# Shaping an antibody against a Lysobacter sigma factor region 4 protein

Our target is an RNA polymerase sigma factor 70 region 4 type 2 domain-containing protein from Lysobacter, possibly just one domain of it: MDKERIWSEFVAALDSLPPTTRAVFLLHRLFDANFEDIERTTGVRMEACSRHLDVARRAMFDAAQRQSRASQDDSPQDPMR

Our starting design is an antibody Fv: VH: QVQLVQSGGGVVQPGRSLKLSCLASGYTFTDKRMNWVKQRPGRGLEWIGRINAGIGTVHYNQDFKDRFTISRDKSKNTLYLQMNSLRPEDTAVYYCARSELFFIVDWGQGTLVTVSS VL: DIQMTQSPSTLSASVGDRVTITCKASENVFILLSWYQQKPGKAPKLLIYGASSLETGVPSRFSGSGSGTDFTLTISSLQPDDFATYYCGQDLEYPVTFGQGTKVEVK

Predicted starting complex, target first:
Amino acid sequence: MDKERIWSEFVAALDSLPPTTRAVFLLHRLFDANFEDIERTTGVRMEACSRHLDVARRAMFDAAQRQSRASQDDSPQDPMR
Amino acid sequence: QVQLVQSGGGVVQPGRSLKLSCLASGYTFTDKRMNWVKQRPGRGLEWIGRINAGIGTVHYNQDFKDRFTISRDKSKNTLYLQMNSLRPEDTAVYYCARSELFFIVDWGQGTLVTVSS
Amino acid sequence: DIQMTQSPSTLSASVGDRVTITCKASENVFILLSWYQQKPGKAPKLLIYGASSLETGVPSRFSGSGSGTDFTLTISSLQPDDFATYYCGQDLEYPVTFGQGTKVEVK
């Protein structure tokens, strides 16, 4: 598995998140923390954790769109148009 | 080489319980997440849940959480699925599977469970 | 829950054909999308992970593309070994969910 590629894509997508939202996402999805554990370690209330996960998912949509546009970089072969 | 060898299936009557086993080898068991996946005859794949084999945290599909329990024994490198109050719709092949990051990668051979009167 | 919808449900093809299977997610799954091949009586086999990365030992005629909600699995030149059922699966959000499958069968 190309873990470097996958991790690189994640870092790029997560950089746009608020620090709290990023922390909730990483703790839950990578470190298998449940919402009770997240509240204990971060102070984020349990009922807010799912909202943070939704925000993270939405932000990753924006990152995916930016990556798609970047991969479609224009060729300089026709600058007079 | 990763190997996942499954056992514990069979034919059982409705309302009974059954415990499936999945013996893992070829990697450090406690470093990985493990999954159970259900496939009814002629149907697609349905995720039951995932356990962190190291710390023991489990994430369940809500559809299975009340009757099915995922556990593991670190000393035996074995993943378990406890199925209670079995119904005819639980008749399926059950796969254990190992995850890498966010991807299910290696699959066991599957265990057939048949629930019939 | 995120629904994964594959098209087509069944595809008839001949050896040598270019085969394209699509997978649509009801919500953004980023690049956390995998493709699996399953033959009768066998476990699923991972082909593609991270939307576009080829798993070790998978022939280069398989490729994946897409991100977000729209994904494609392509077999550039279908071989006899490729007649099987294909599933996509997302792992961004719990519960992990799979497409309903696409059966690729002999024309």

The site is mostly helical. It offers hydrophobic side chains such as Ile6, Phe10, Leu30 and Met60 among charged ones, including Arg5, Arg29, Arg57 and, on a loop, Asp32.

Antibody residues are labelled heavy or light and numbered sequentially along each chain; unlabelled residues are the target's. Each round mutates the baseline, our best design so far. Every structure and binding effect we discuss is computed, not measured.

## 1. Light position 52

We begin with light Ser52Glu, which ranks lower than the start. The serine's hydrogen bond to Arg5 becomes a salt bridge, but the new carboxylate also sits near Glu9. Repulsion there may outweigh the attraction, and we keep serine.

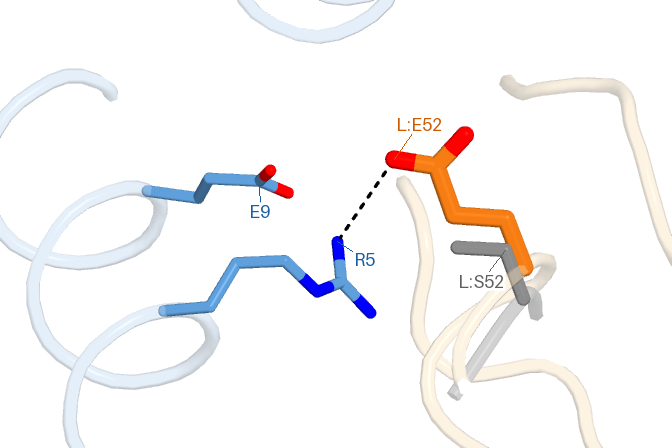
Light Ser52Glu beside Arg5 and Glu9, with the old side chain gray, the new one orange and target residues blue. Each close-up shows one of several predicted models, with close polar atoms joined by dashes; the text counts only contacts that most of the models share.

## 2. Light position 49

With light Tyr49Arg, predicted binding is far weaker. This framework tyrosine lies against Met1, Asp2 and Ile6 and hydrogen-bonds to the Asp2 backbone. With arginine, the model cannot place the antibody reliably, suggesting that a flexible cation is a poor substitute for the ring.

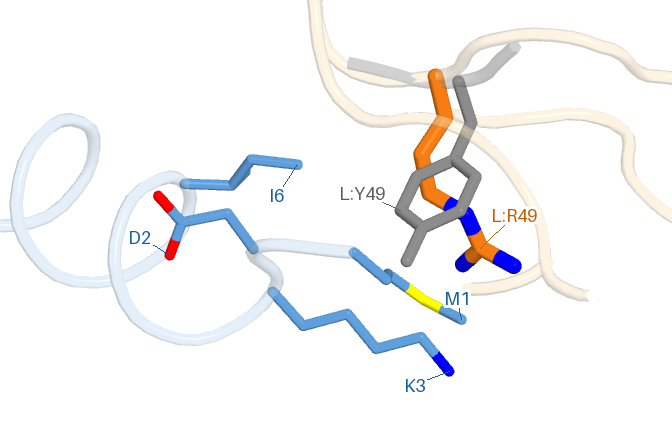
Light Tyr49Arg with Met1, Asp2, Lys3 and Ile6.

## 3. Heavy position 102

Heavy Phe102Ile scores far below the baseline. The phenylalanine, in CDR-H3, nestles among Phe10, Arg29 and Leu30, and isoleucine leaves the complex uncertain. Both are hydrophobic, so the ring's size and flat shape probably matter.

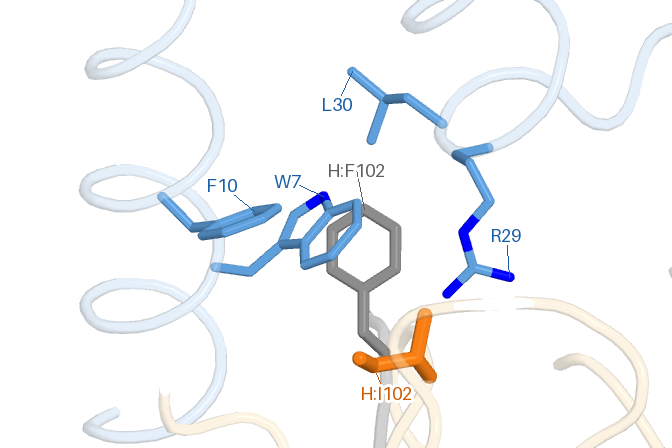
Heavy Phe102Ile with Trp7, Phe10, Arg29 and Leu30.

## 4. Light positions 28 and 92

Light Asn28Trp and light Leu92Phe together rank about level with the baseline. The tryptophan trades a hydrogen bond to the Arg57 backbone for broader contact with Met60, Phe61 and Ala64. The phenylalanine leaves Phe25 and Met60, and light Glu27 loses its salt bridge to Arg57. Gains and losses may cancel, and the baseline stands.

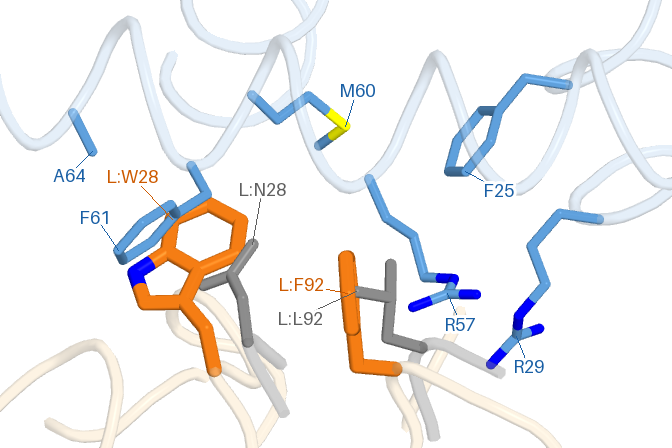
Light Asn28Trp and light Leu92Phe with Phe25, Arg29, Arg57, Met60, Phe61 and Ala64.

## 5. Heavy position 33

After heavy Arg33Met, the design is much less likely to bind, by the model. The arginine forms a salt bridge with Asp32 and a hydrogen bond to the Leu30 backbone. Methionine merely rests against Asp32, and heavy Asn52 loses its hold there too. The positive charge seems to organize this polar cluster.

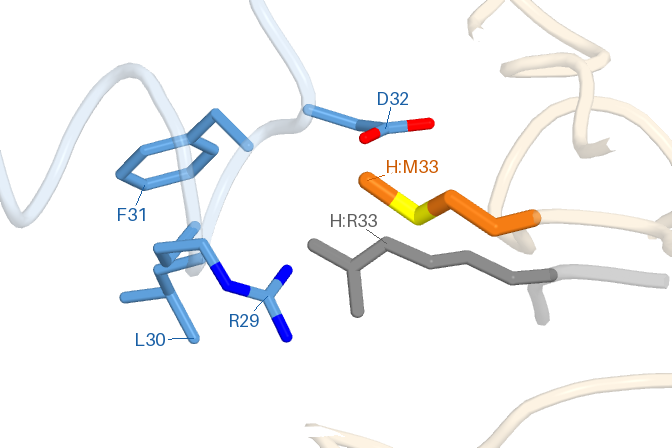
Heavy Arg33Met with Arg29, Leu30, Phe31 and Asp32.

## 6. Light position 94

Light Tyr94Phe leaves predicted binding essentially unchanged. The hydrogen bond to Arg29 goes, but the ring stays against that residue and also meets His28. The hydroxyl looks dispensable, though with no gain we keep tyrosine.

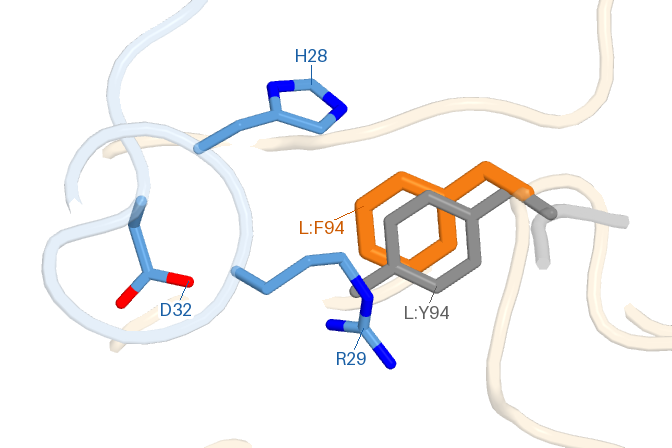
Light Tyr94Phe with His28, Arg29 and Asp32.

## 7. Heavy 52 and 102, light 52 and 94

Now we combine heavy Asn52Thr, heavy Phe102Met, light Ser52Lys and light Tyr94Phe, and the design ranks far lower. No trustworthy arrangement emerges. The residues replaced had engaged Asp32, Phe10, Arg5 and Arg29. Losing the heavy Phe102 ring is a suspect, given round 3, but we cannot apportion blame.

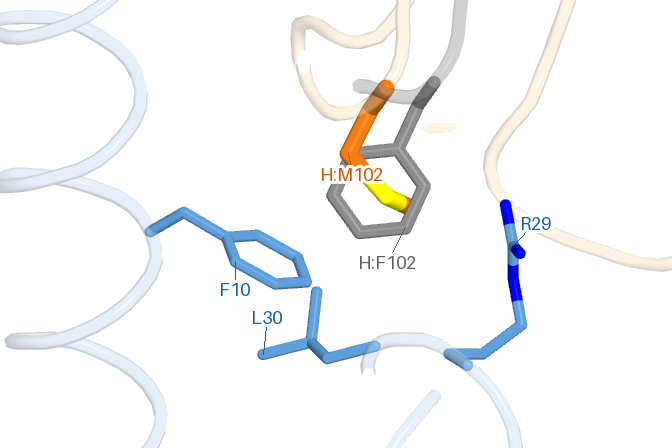
Heavy Phe102Met with Phe10, Arg29 and Leu30.

## 8. Heavy position 105

Heavy Val105Tyr is predicted to bind worse. Where valine only grazes Met1, tyrosine reaches Lys3 and hydrogen-bonds to it. However, heavy Glu100 slips off Met1, and heavy Arg33 sits less snugly against Asp32. The added bulk may unsettle its neighbours, so valine stays.

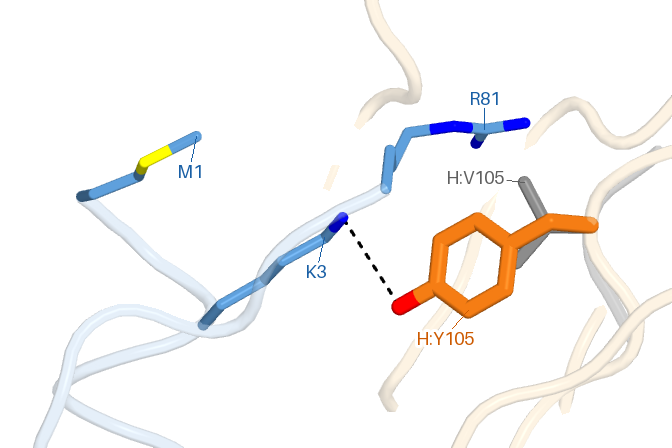
Heavy Val105Tyr with Met1, Lys3 and Arg81.

## 9. Heavy 55, light 28, 55 and 92

Heavy Ile55Asn, light Asn28Trp, light Glu55Gln and light Leu92Phe together score above the baseline, and all four carry forward. The tryptophan again covers Met60, Phe61 and Ala64, while the phenylalanine now touches Met60 as well as Arg57.

That pair alone made no difference in round 4, so the other mutations presumably contribute. Their contacts do not show how: heavy 55 still just brushes Phe31 and Asp32, and light 55 remains clear of the target.

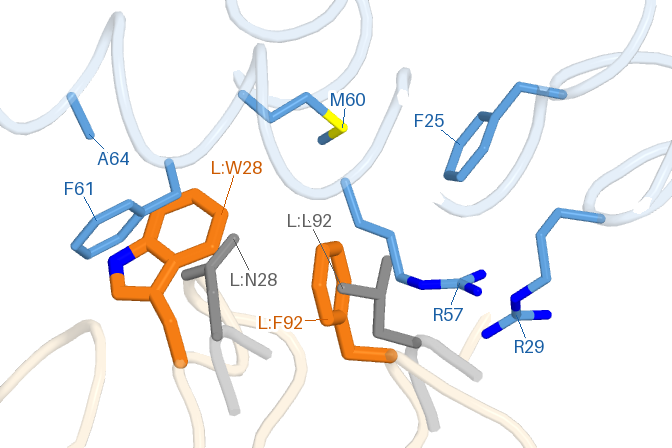
Light Asn28Trp and light Leu92Phe with Phe25, Arg29, Arg57, Met60, Phe61 and Ala64.

## 10. Heavy 57, light 30, 49 and 92

With heavy Thr57Tyr, light Phe30Trp, light Tyr49Phe and light Phe92Gly, predicted binding is much weaker. Heavy 57 reaches Asn34 but loses its hydrogen bond to the Asp32 backbone. Light 30 leaves Ala13, light 49 gives up Met1 and its hydrogen bond to Asp2, and the glycine abandons Arg57 and Met60. Any of these losses could matter, and we keep none of the mutations.

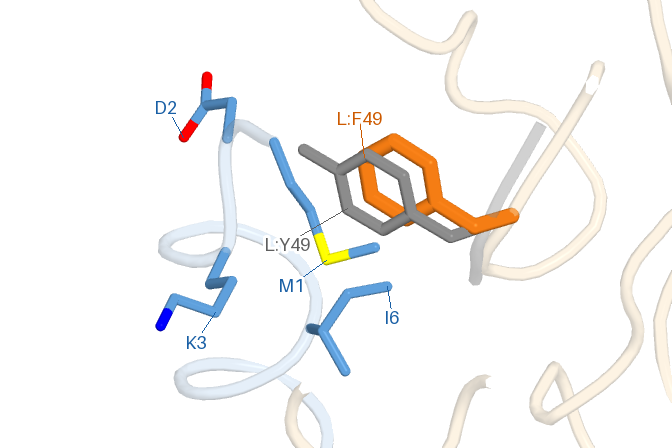
Light Tyr49Phe with Met1, Asp2, Lys3 and Ile6.

## 11. Light position 32

Light Leu32Phe ranks higher and becomes the baseline. The leucine, in CDR-L1, touched Phe10 at the start but no longer does so consistently. Phenylalanine restores that contact, and light Phe92 picks up Phe25. Although heavy Phe102 lets go of Leu30, the larger ring plausibly fills the space beside Phe10 better.

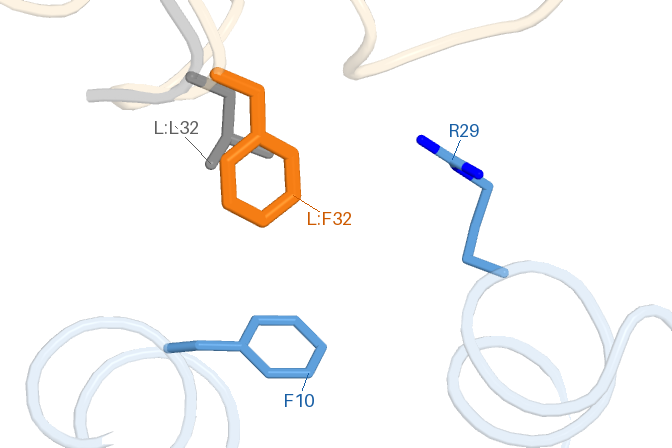
Light Leu32Phe with Phe10 and Arg29.

## 12. Heavy 102 and light 52

Pairing heavy Phe102His with light Ser52Gly scores far below the baseline. Histidine hydrogen-bonds to Arg29 but loses Phe10, while glycine removes only a marginal contact with Arg5. The polar ring is the likelier cause, though this round does not isolate it.

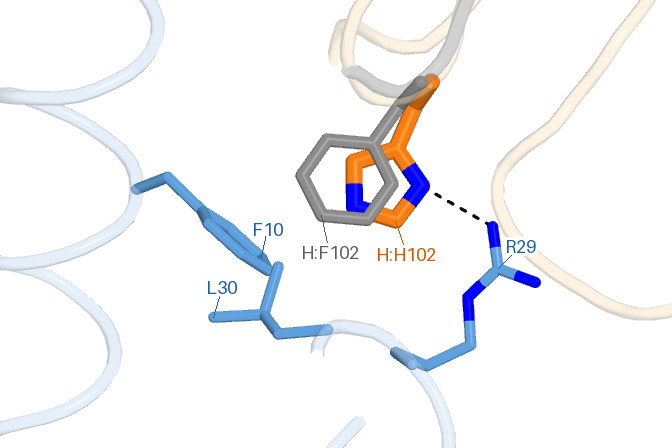
Heavy Phe102His with Phe10, Arg29 and Leu30.

## 13. Light positions 30, 32, 50 and 92

Light Phe30Tyr, light Phe32Leu, light Gly50Phe and light Phe92Met give a design predicted to bind far worse. The tyrosine drops Glu9 and Ala13, the leucine drops Phe10, and the methionine drops Phe25. Light 50 reaches Trp7 but forfeits its backbone hydrogen bond to Arg5. Undoing round 11 probably accounts for part of the decline.

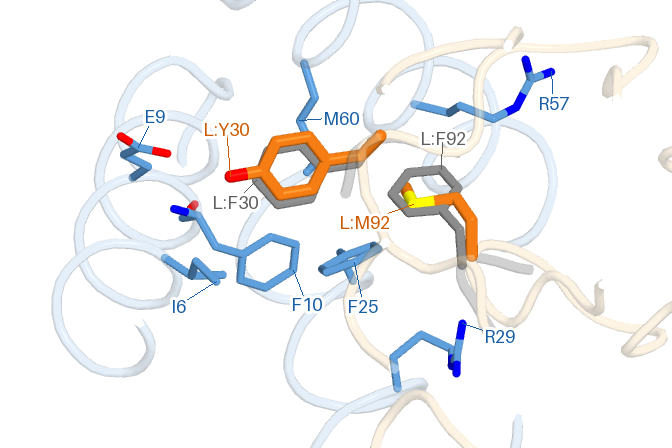
Light Phe30Tyr and light Phe92Met with Ile6, Glu9, Phe10, Phe25, Arg29, Arg57 and Met60.

## 14. Heavy positions 50 and 55

Heavy Arg50Glu with heavy Asn55Ile ranks far lower. Heavy Arg50 sits near Arg29, so reversing its charge might seem helpful, but the glutamate ends up near Asp32, exchanging one repulsion for another. The isoleucine also settles against Asp32. An acid and a greasy side chain may both be poor company for that carboxylate.

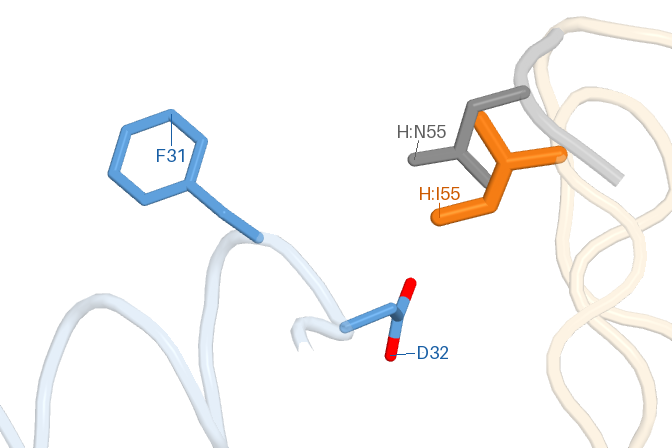
Heavy Asn55Ile with Phe31 and Asp32.

## 15. Heavy 101 and light 30

Heavy Leu101Lys and light Phe30Leu make the design far less likely to bind, by the model. The lysine loses Ile6 and finds no lasting partner. The leucine retains Ala13 but misses Glu9 and Phe10. Both mutations thin the packing along the target's first helix, a plausible reason for the drop.

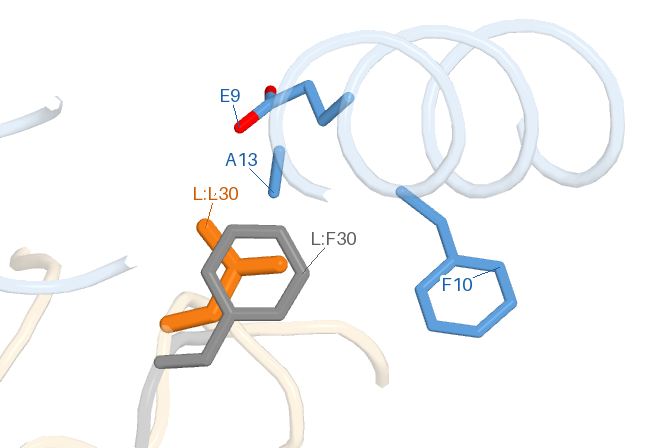
Light Phe30Leu with Glu9, Phe10 and Ala13.

## 16. Heavy 102 and light 53

For heavy Phe102Thr with light Ser53Glu, predicted binding is far weaker. The glutamate turns a hydrogen bond with Arg5 into a salt bridge, but the small threonine loses Phe10 and scarcely reaches Arg29. As in round 3, the missing ring could be enough, leaving the glutamate's own effect unknown.

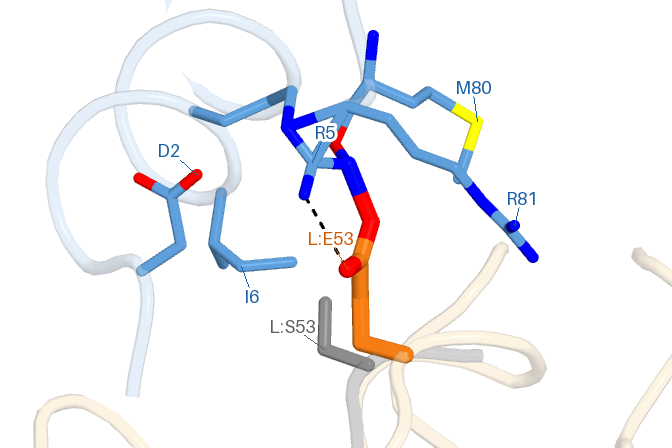
Light Ser53Glu with Asp2, Arg5, Ile6, Met80 and Arg81.

## 17. Heavy 53 and light 27

Heavy Ala53Leu and light Glu27His are predicted to bind better, and both join the baseline. Neither new residue holds the target, and the old glutamate only skimmed Arg57, so direct contacts do not explain the gain. Elsewhere, heavy Phe102 regains Leu30 and heavy Lys32 no longer crowds Lys3, hinting at an indirect adjustment.

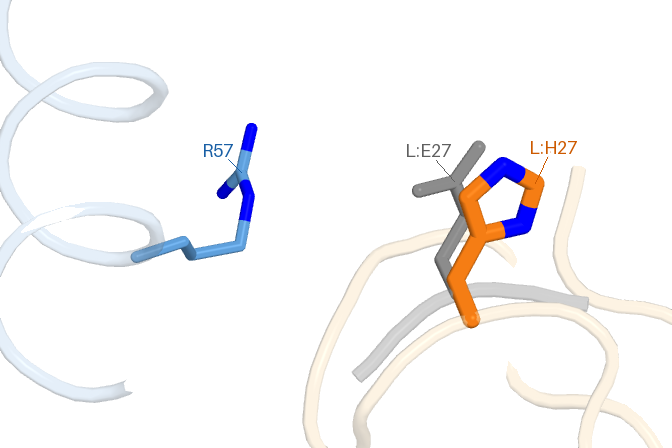
Light Glu27His with Arg57.

## 18. Light positions 53 and 92

Light Ser53Thr with light Phe92Met scores far below the baseline, and we discard both. Threonine keeps the hydrogen bond to Arg5, and methionine keeps the phenylalanine's contacts while adding Phe25. Light Glu93 comes near Asp54, a possible repulsion, but the contacts hardly explain so large a fall.

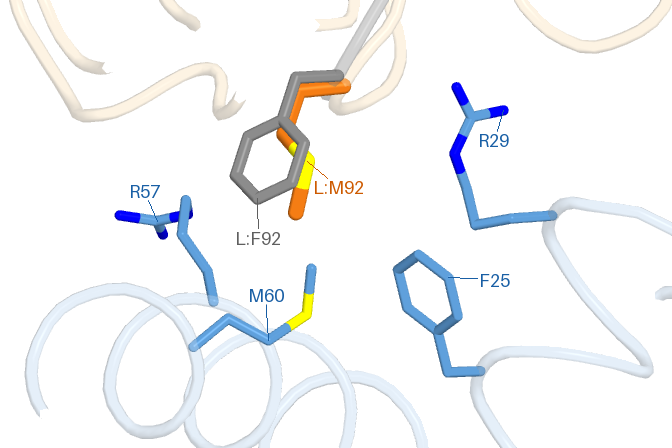
Light Phe92Met with Phe25, Arg29, Arg57 and Met60.

## What this target wants

The best design comes from round 17 and ranks far higher than the start, with a confidently modelled interface. It carries heavy Ala53Leu and Ile55Asn, and light Glu27His, Asn28Trp, Leu32Phe, Glu55Gln and Leu92Phe.

Final design: VH: QVQLVQSGGGVVQPGRSLKLSCLASGYTFTDKRMNWVKQRPGRGLEWIGRINLGNGTVHYNQDFKDRFTISRDKSKNTLYLQMNSLRPEDTAVYYCARSELFFIVDWGQGTLVTVSS VL: DIQMTQSPSTLSASVGDRVTITCKASHWVFIFLSWYQQKPGKAPKLLIYGASSLQTGVPSRFSGSGSGTDFTLTISSLQPDDFATYYCGQDFEYPVTFGQGTKVEVK

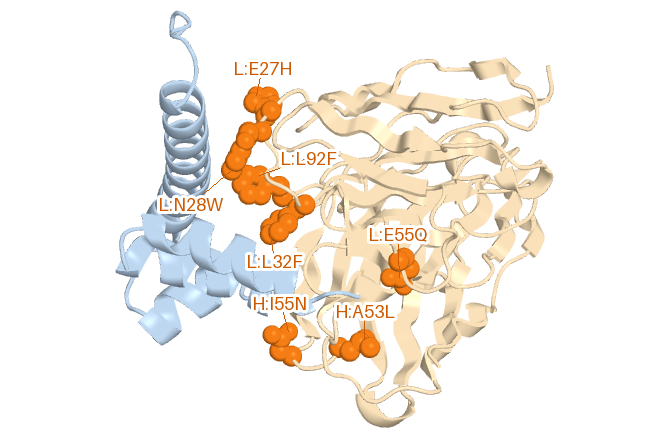
The whole final complex, with the target pale blue, the antibody pale orange and side chains that differ from the start as orange spheres.

The predictions favor aromatic rings around Phe10. Heavy Phe102 and light Phe32 have direct support, while light Phe30 was only ever changed alongside other positions. Near Ile6, they favor light Tyr49, joined by hydrophobic heavy Leu101 and Phe103. Light Trp28 and Phe92 cover the Met60 patch, though that pair brings no gain by itself.

Among the polar contacts, the predictions favor a positive heavy Arg33 facing Asp32, with heavy Asn52 hydrogen-bonding beside it. The best design also keeps acidic light Asp91 and Glu93 opposite Arg29 and Arg57, and small serines at light 52 and 53 beside Arg5. Light 94 accepts tyrosine or phenylalanine.

The predictions argue against replacing the rings at heavy 102 and light 49, removing the charge at heavy 33, or enlarging heavy 105 to tyrosine. They also caution against placing an acid near Glu9 or Asp32, even when it faces an arginine or relieves another repulsion.